Q: What surface does this antibody Fv cover on its target, the putative initiator RepB protein from Neisseriaceae?

A: It covers the helices and loops near the start of the target sequence, plus a loop further along, a surface that mixes hydrophobic side chains, charges and exposed backbone. All structures and binding outcomes here are computed, not measured.

Q: The target sequence is: MEIEKRFTVYEIEQVAQLSSGYAMRLYEFFMQYFDKQTGKGWLEVSLVDLRFRFGLLPNEYARIGNFKTRVIDYSINEINKKTDLTATYEQRKNGRVITGFRFEFTRKQQQ

The starting antibody is: VH: QVQLVQSGAEVKKPGASVKVSCKASGYIFISSVMNWMRQAPGQGLEWMGWIIPRYGITKYADKFQGRVTFTLDTSISTAYMELSRLRSDDTAVYYCARAKSPFDYFDYWGQGTLVTVSS VL: DVVMTQSPLSLPVTLGQPASISCRSSQSSHGIPVGNDLHWYLQKPGQSPQLLIYKVSNRASGVPDRFSGSGSGTDFTLKISRVEAEDVGVYYCMQSLILPFTFGQGTKLEIK

Modelled complex:
């Protein structure tokens, strides 16, 4: 898929600052749910769907702690440092088993 | 039909600069990402960075930061790579290659440009 | 930087026989997964590299079906079911997940 079919003009400027494909894919995913009028968005996603979105094979980062630290937290830190968004997340659980995540993201204050 | 045609071989002395061109045809130049690689004689491939032609946005591998500059002339669908303060270990074949987006594979490569740095 | 380690580095093969090339991703001597962002290129003698397999297992346009790619975790494999004379060259894997992009050392395939 070519750049202009995947990203708006503004979005590619943000993505180009990232050092990781995980961060790029997460940013792209956030922008599908971003409300330009409010400057905010949220996304609730299952663990399975999120791993698929990142292109992870079943045995890659299979332990949830590694997935959180090396994929999610790394990507959120990159987005928060290098892009126009500030993002956080909460885990979703069934009992003690993590089943998904809820992300919230807002456009940083203009200077 | 996509084609990347690079400028010819160059011989340079240490301390000089070289500018390699890469002329694109067969696709919309500003719709993709142009990557630059090099390959020293008998060695593997090394990524140098990219430029996004639509916006002139560059990313350089840390090893080349401060010595390499990517530029464009979009009116002739041409990308340029300039490497300064050349050393003998910069002797290599330099390639441009297209990707459809950042963090993506390279679907078409230029023919390569040999740069020889000798004293 | 993510290190892509290929094996073998030299691969003499008899025409019509299968060939297999492995590629492993690591950082600081530990395995590091690269997901689907693993690709293979062939550099034929005197030519520039050309895309062979993208995203682990997808053949590029015009690549014969005797070429296949697979992978699990940190380990990836390129297979040629029946080697032909036109398959001679150096095969490189590349990861496109984490900057800088990095290539394996190359595997030189030759006909015995």
């Amino acid at each position: 898929m070519e750049i202009e079919k995947r990203f708006t003009v503004y979005e590619i400027e943000q993505v180009a600052q990232l050092s990781s494909g995980y961060a790029m894919r997460l940013y792209e995913f956030f922008m599908q749910y971003f409300d330009k009028q409010t400057g905010k968005g949220w996304l609730e996603v299952s663990l399975v769907d999120l791993r698929f979105r990142f292109g992870l094979l079943p045995n890659e980062y299979a332990r949830i702690g590694n997935f959180k630290t090396r994929v999610i937290d790394y990507s959120i830190n990159e987005i928060n440092k290098k892009t126009d968004l500030t993002a956080t997340y909460e885990q979703r659980k069934n009992g003690r088993v993590i089943t998904g995540f809820r992300f919230e993201f807002t456009r940083k204050q203009q200077q | 039909q996509v084609q990347l045609v690079q400028s010819g071989a160059e011989v340079k002395k240490p301390g000089a600069s070289v500018k390699v061109s890469c002329k694109a045809s067969g696709y919309i130049f500003i719709s993709s990402v142009m990557n630059w690689m090099r390959q020293a004689p008998g060695q593997g491939l090394e990524w140098m960075g990219w430029i996004i032609p639509r916006y002139g946005i560059t990313k350089y591998a840390d090893k080349f930061q401060g010595r390499v500059t990517f530029t464009l002339d979009t009116s002739i669908s041409t990308a340029y790579m300039e490497l300064s303060r050349l050393r003998s270990d910069d002797t290599a074949v330099y390639y441009c290659a297209r990707a459809k987006s950042p963090f993506d594979y390279f679907d078409y490569w230029g023919q390569g440009t040999l740069v020889t740095v000798s004293s | 930087d993510v290190v892509m380690t290929q094996s073998p580095l030299s691969l003499p093969v008899t025409l019509g026989q299968p060939a297999s090339i492995s590629c492993r991703s690591s950082q600081s001597s530990h395995g590091i997964p690269v997901g689907n962002d693993l690709h293979w290129y062939l550099q034929k003698p005197g030519q520039s590299p050309q895309l062979l397999i993208y995203k682990v297992s997808n053949r590029a346009s015009g690549v014969p079906d005797r070429f296949s790619g697979s992978g699990s975790g940190t380990d990836f494999t390129l297979k040629i079911s029946r080697v032909e004379a036109e398959d001679v060259g150096v095969y490189y894997c590349m990861q496109s997940l984490i900057l800088p992009f990095t290539f394996g050392q190359g595997t030189k395939l030759e006909i015995k």

How are their residues named?

A: H: and L: mark the antibody's heavy and light chains, and target residues have no prefix. Numbering is sequential along each chain.

Q: H:P102 in CDR-H3 rests against I3. Does H:P102G compromise recognition of the target?

A: Yes, predicted recognition is compromised, so the starting design remains the current lead. Glycine makes no lasting contact, and the backbone hydrogen bond between H:S31 and I3 disappears. New light-chain contacts with Y74 apparently cannot make up for removing a hydrophobic side chain here.

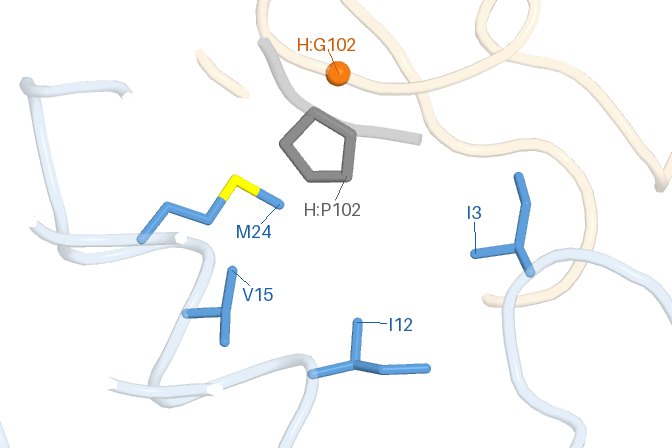
H:P102G near I3, I12, V15 and M24, with the old residue gray, the new one orange and target residues blue. In every panel, a dashed line is a polar contact in that particular model; a bond that most other predictions lack is treated as absent in the text.

Q: L:L99 in CDR-L3 lies against S19, and their backbones share a hydrogen bond. Would L:L99H disrupt binding?

A: No, modelled binding looks undisturbed, and the current lead stays. Histidine keeps both interactions, probably because a backbone bond asks little of the side chain.

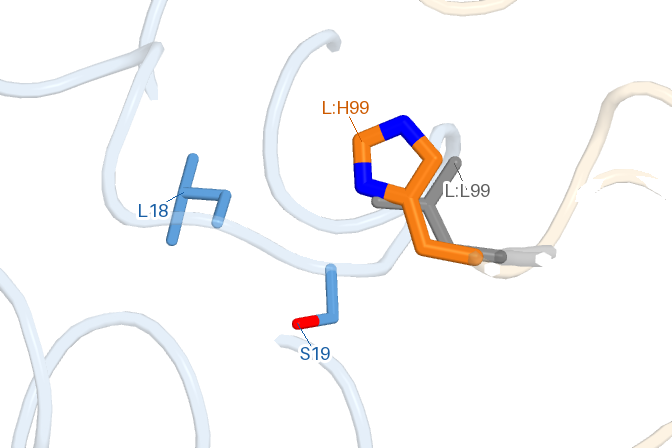
L:L99H beside target residues L18 and S19.

Q: H:P102L replaces the proline touching I3 with leucine. This variant and the current lead bind about equally: true or false?

A: False; the variant is predicted to bind better and becomes the current lead. Leucine keeps I3 and also reaches V15 and M24, although the H:S31 backbone bond is lost. Taken with the glycine result, this suggests a hydrophobic patch that rewards fuller coverage.

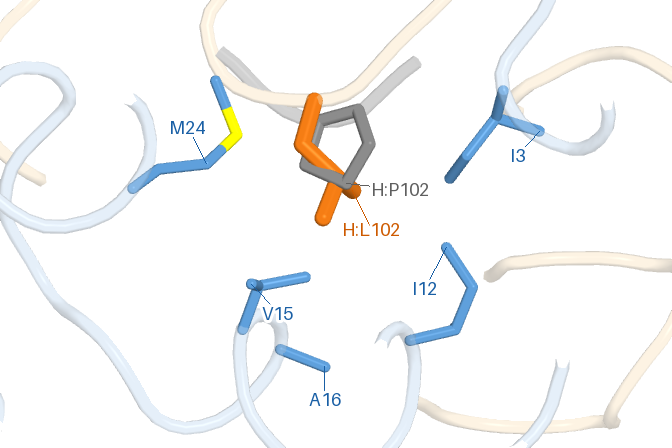
H:P102L among I3, I12, V15, A16 and M24.

Q: H:I28 in CDR-H1 has no consistent contact with the target. With H:I28T, is binding tightened or loosened?

A: Seemingly neither, by the predictions, so isoleucine stays. Threonine also fails to engage the target, which likely explains the indifference. H:R54 loses some packing against E4 at no evident cost.

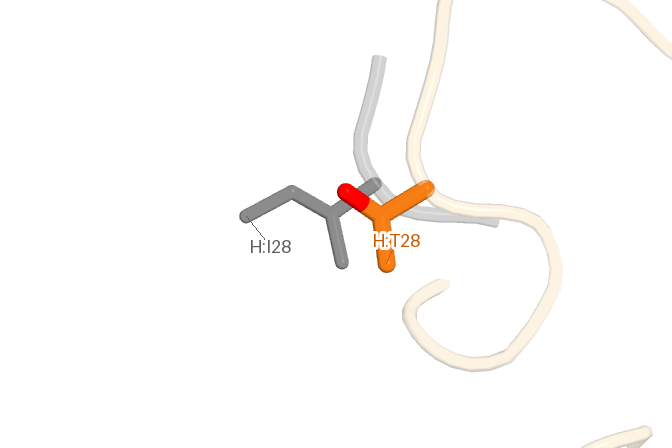
H:I28T, with no target residue near enough to draw.

Q: L:G35 in CDR-L1 only grazes G55 and E60. Does L:G35S reduce affinity?

A: No, computed affinity seems steady, and the edit is not kept. Serine adds hydrogen bonds to Y22 and E60, but these may only repay the cost of taking polar groups away from water.

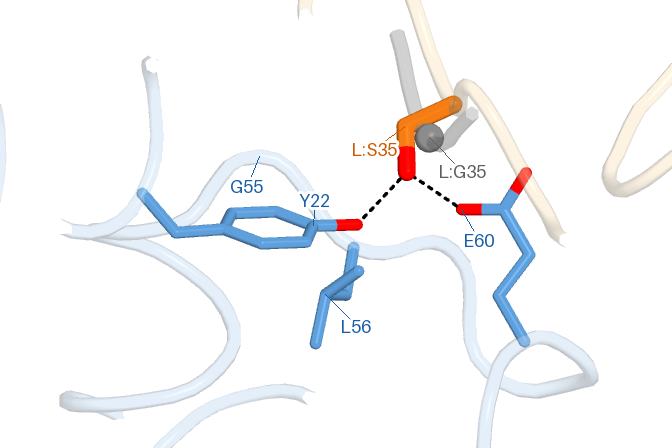
L:G35S with target residues Y22, G55, L56 and E60.

Q: H:Y55 in CDR-H2 leans on V9 and I12, along a target helix. Is binding gained or reduced with H:Y55T?

A: Gained, by a large predicted margin, and this variant becomes the current lead. Threonine keeps I12, while H:R54 takes over the contact with V9. H:S31 forms a hydrogen bond to E2 and recovers its backbone bond to I3. The aromatic ring may have been too bulky to let the neighboring loops settle onto the target.

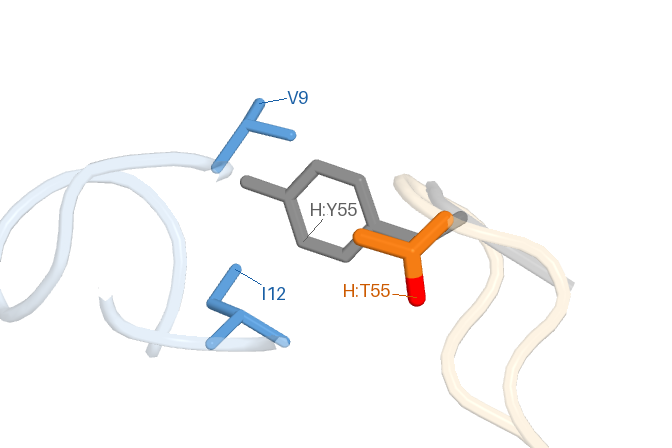
H:Y55T next to V9 and I12.

Q: Back in CDR-L3, L:L99 still has its packing and backbone bond with S19. Does L:L99V compromise recognition?

A: No, predicted recognition is unaffected, and leucine stays. Valine preserves both interactions, as histidine did, which supports the idea that the backbone matters most here.

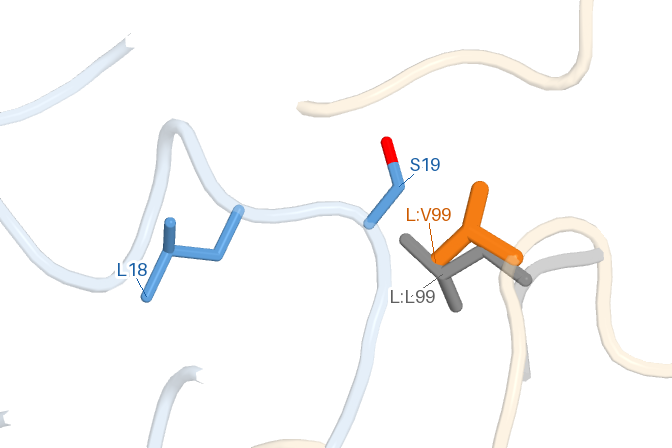
L:L99V beside target residues L18 and S19.

Q: Would L:G35N, replacing the glycine that brushes G55 and E60, disrupt binding?

A: No, binding looks undisturbed in the model, and glycine is retained. Asparagine hydrogen-bonds to Y22 and sits against the target's L56 and E60. As with serine, the added contacts bring no clear benefit, perhaps again because water must be displaced.

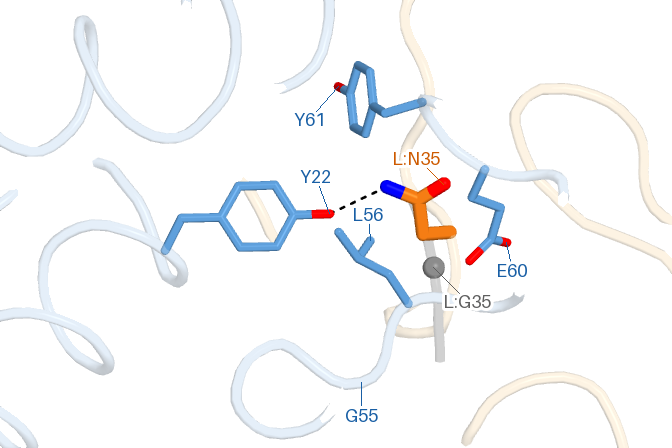
L:G35N with target residues Y22, G55, L56, E60 and Y61.

Q: H:T55F puts phenylalanine where threonine touches I12. This variant and the current lead bind about equally: true or false?

A: False; the variant is predicted to bind far worse, so threonine stays. Phenylalanine touches V9 and I12, as tyrosine did. H:S31 picks up M1 but loses its contacts with E2 and its backbone bond to I3, and H:K59 comes close to the similarly charged K82. Since phenylalanine lacks tyrosine's hydroxyl, the ring's bulk is the likely shared problem.

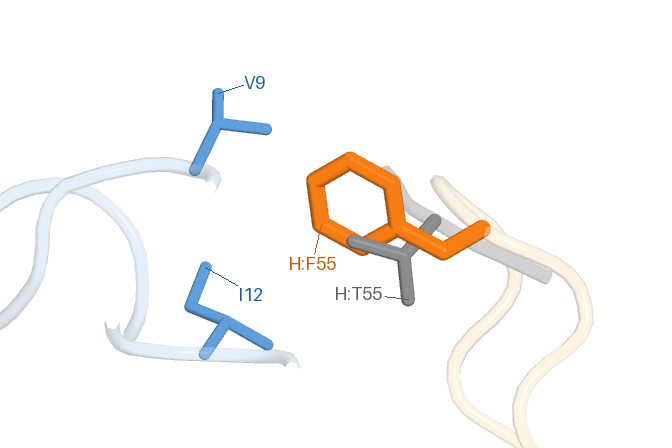
H:T55F next to V9 and I12.

Q: L:P33 in CDR-L1 rests on Y61 in the current lead. With L:P33M, is binding tightened or loosened?

A: Tightened, by the look of the prediction, making this the current lead. Methionine lies against both E60 and Y61, and a backbone hydrogen bond to Y61 appears. Elsewhere, L:H30 reaches Y74 and H:L102 reaches A16. The longer side chain and the release of proline's backbone constraint may both help the loop fit.

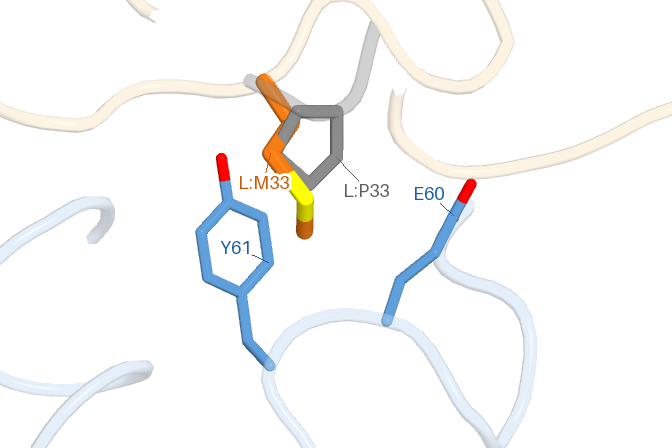
L:P33M alongside E60 and Y61.

Q: H:S31 in CDR-H1 touches E2 and E4 and bonds to the backbone of I3. Does H:S31A reduce affinity?

A: No, expected affinity holds steady, and the current lead is unchanged. Alanine keeps all these contacts, suggesting that the serine hydroxyl is dispensable.

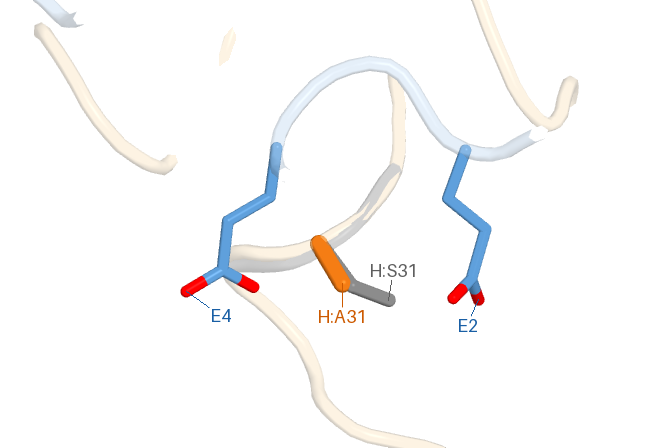
H:S31A near E2 and E4.

Q: H:K100 in CDR-H3 lies against E2 and also pairs its backbone with that of I3. Is binding gained or reduced with H:K100Q?

A: Neither; predicted binding is about the same, and lysine stays. Glutamine keeps both interactions and adds a hydrogen bond to the backbone of M1, while L:I32 loses touch with R70. The positive charge seems unnecessary, even beside acidic E2.

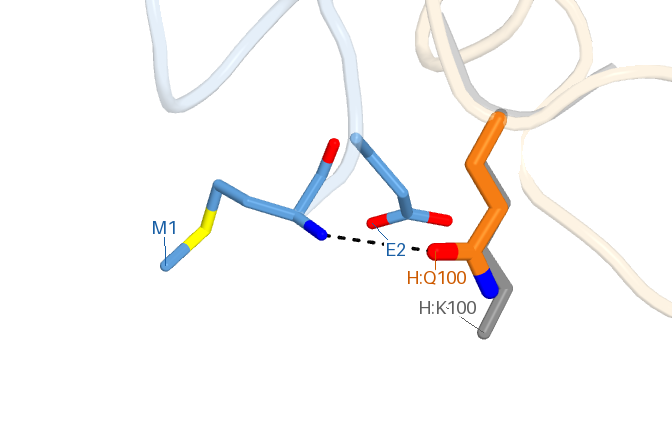
H:K100Q near M1 and E2.

Q: H:T55 still touches I12. With L:M33 now in place, does H:T55Y compromise recognition?

A: Yes, modelled recognition is severely compromised, and threonine is kept. Tyrosine contacts V9 and I12 again, but H:R54 loses V9, H:I52 loses I12, and H:S31 loses its backbone bond to I3. The ring seems to make its contacts at its neighbors' expense. The missing bond alone is an unlikely explanation, since L:L99H and H:P102L also lose it without falling behind.

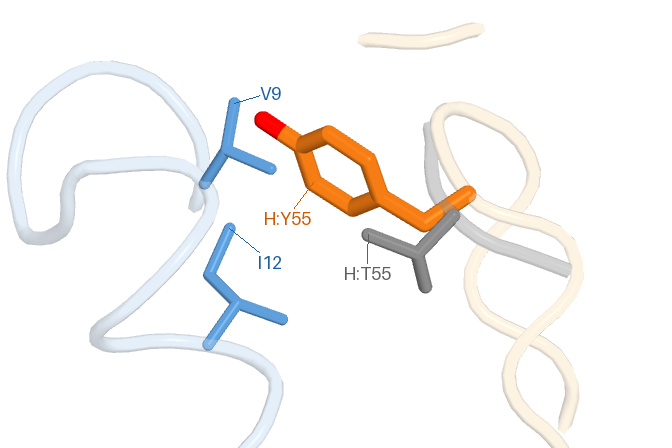
H:T55Y next to V9 and I12.

Q: L:I98 in CDR-L3 sits against S20. Would L:I98M disrupt binding?

A: No, computed binding looks undisturbed, and isoleucine stays. Methionine keeps S20 and extends to Y74, while H:L102 loses A16. These changes may offset each other or simply matter little.

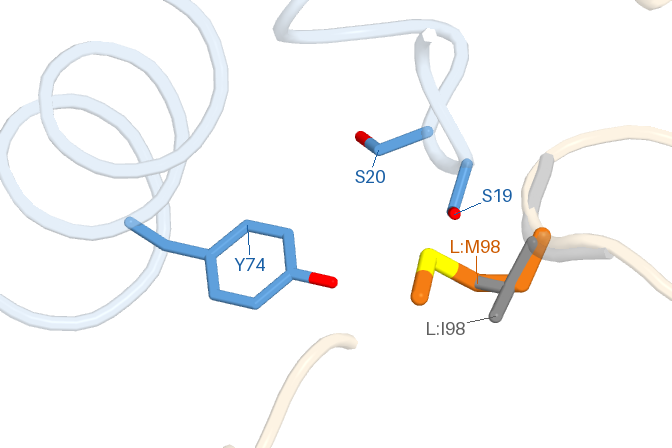
L:I98M with S19, S20 and Y74.

Q: Which design is best overall?

A: The one carrying H:Y55T/H:P102L/L:P33M, which is predicted to bind far better than the start and has a confidently modelled interface. Its sequence is: VH: QVQLVQSGAEVKKPGASVKVSCKASGYIFISSVMNWMRQAPGQGLEWMGWIIPRTGITKYADKFQGRVTFTLDTSISTAYMELSRLRSDDTAVYYCARAKSLFDYFDYWGQGTLVTVSS VL: DVVMTQSPLSLPVTLGQPASISCRSSQSSHGIMVGNDLHWYLQKPGQSPQLLIYKVSNRASGVPDRFSGSGSGTDFTLKISRVEAEDVGVYYCMQSLILPFTFGQGTKLEIK

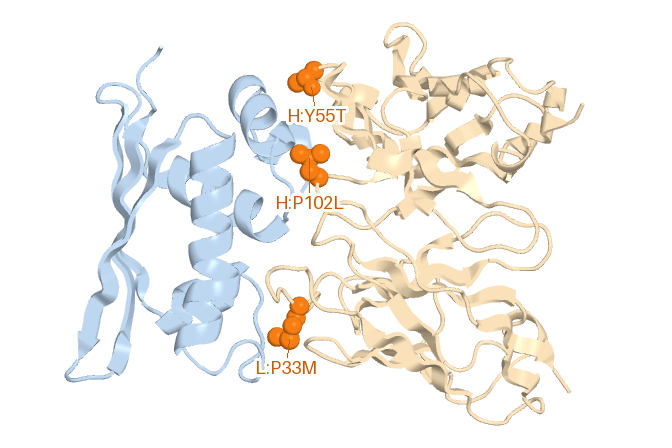
The whole final complex, with the target pale blue, the antibody pale orange and side chains that differ from the start as orange spheres.

Q: What does this target want from a binder?

A: The predictions favor a hydrophobic side chain like H:L102 that spans I3, V15, A16 and M24, a compact one like H:T55 against I12, and a flexible one like L:M33 along E60 and Y61.

Around these, backbone hydrogen bonds tie H:S31 and H:K100 to I3, and L:L99 to S19, and those positions tolerate the replacements tried. The modelled interface also has H:F103 against S19, S20, G21 and M24, a backbone bond from L:L97 to G21, and salt bridges from H:R54 to E4 and L:D37 to R25, though no variant tests their importance.

The predictions argue against tyrosine or phenylalanine in place of H:T55, and against glycine in place of H:L102. They show no clear return from extra hydrogen bonds at L:G35 or H:K100. Overall, they favor covering the hydrophobic patch without crowding the helix face at V9 and I12.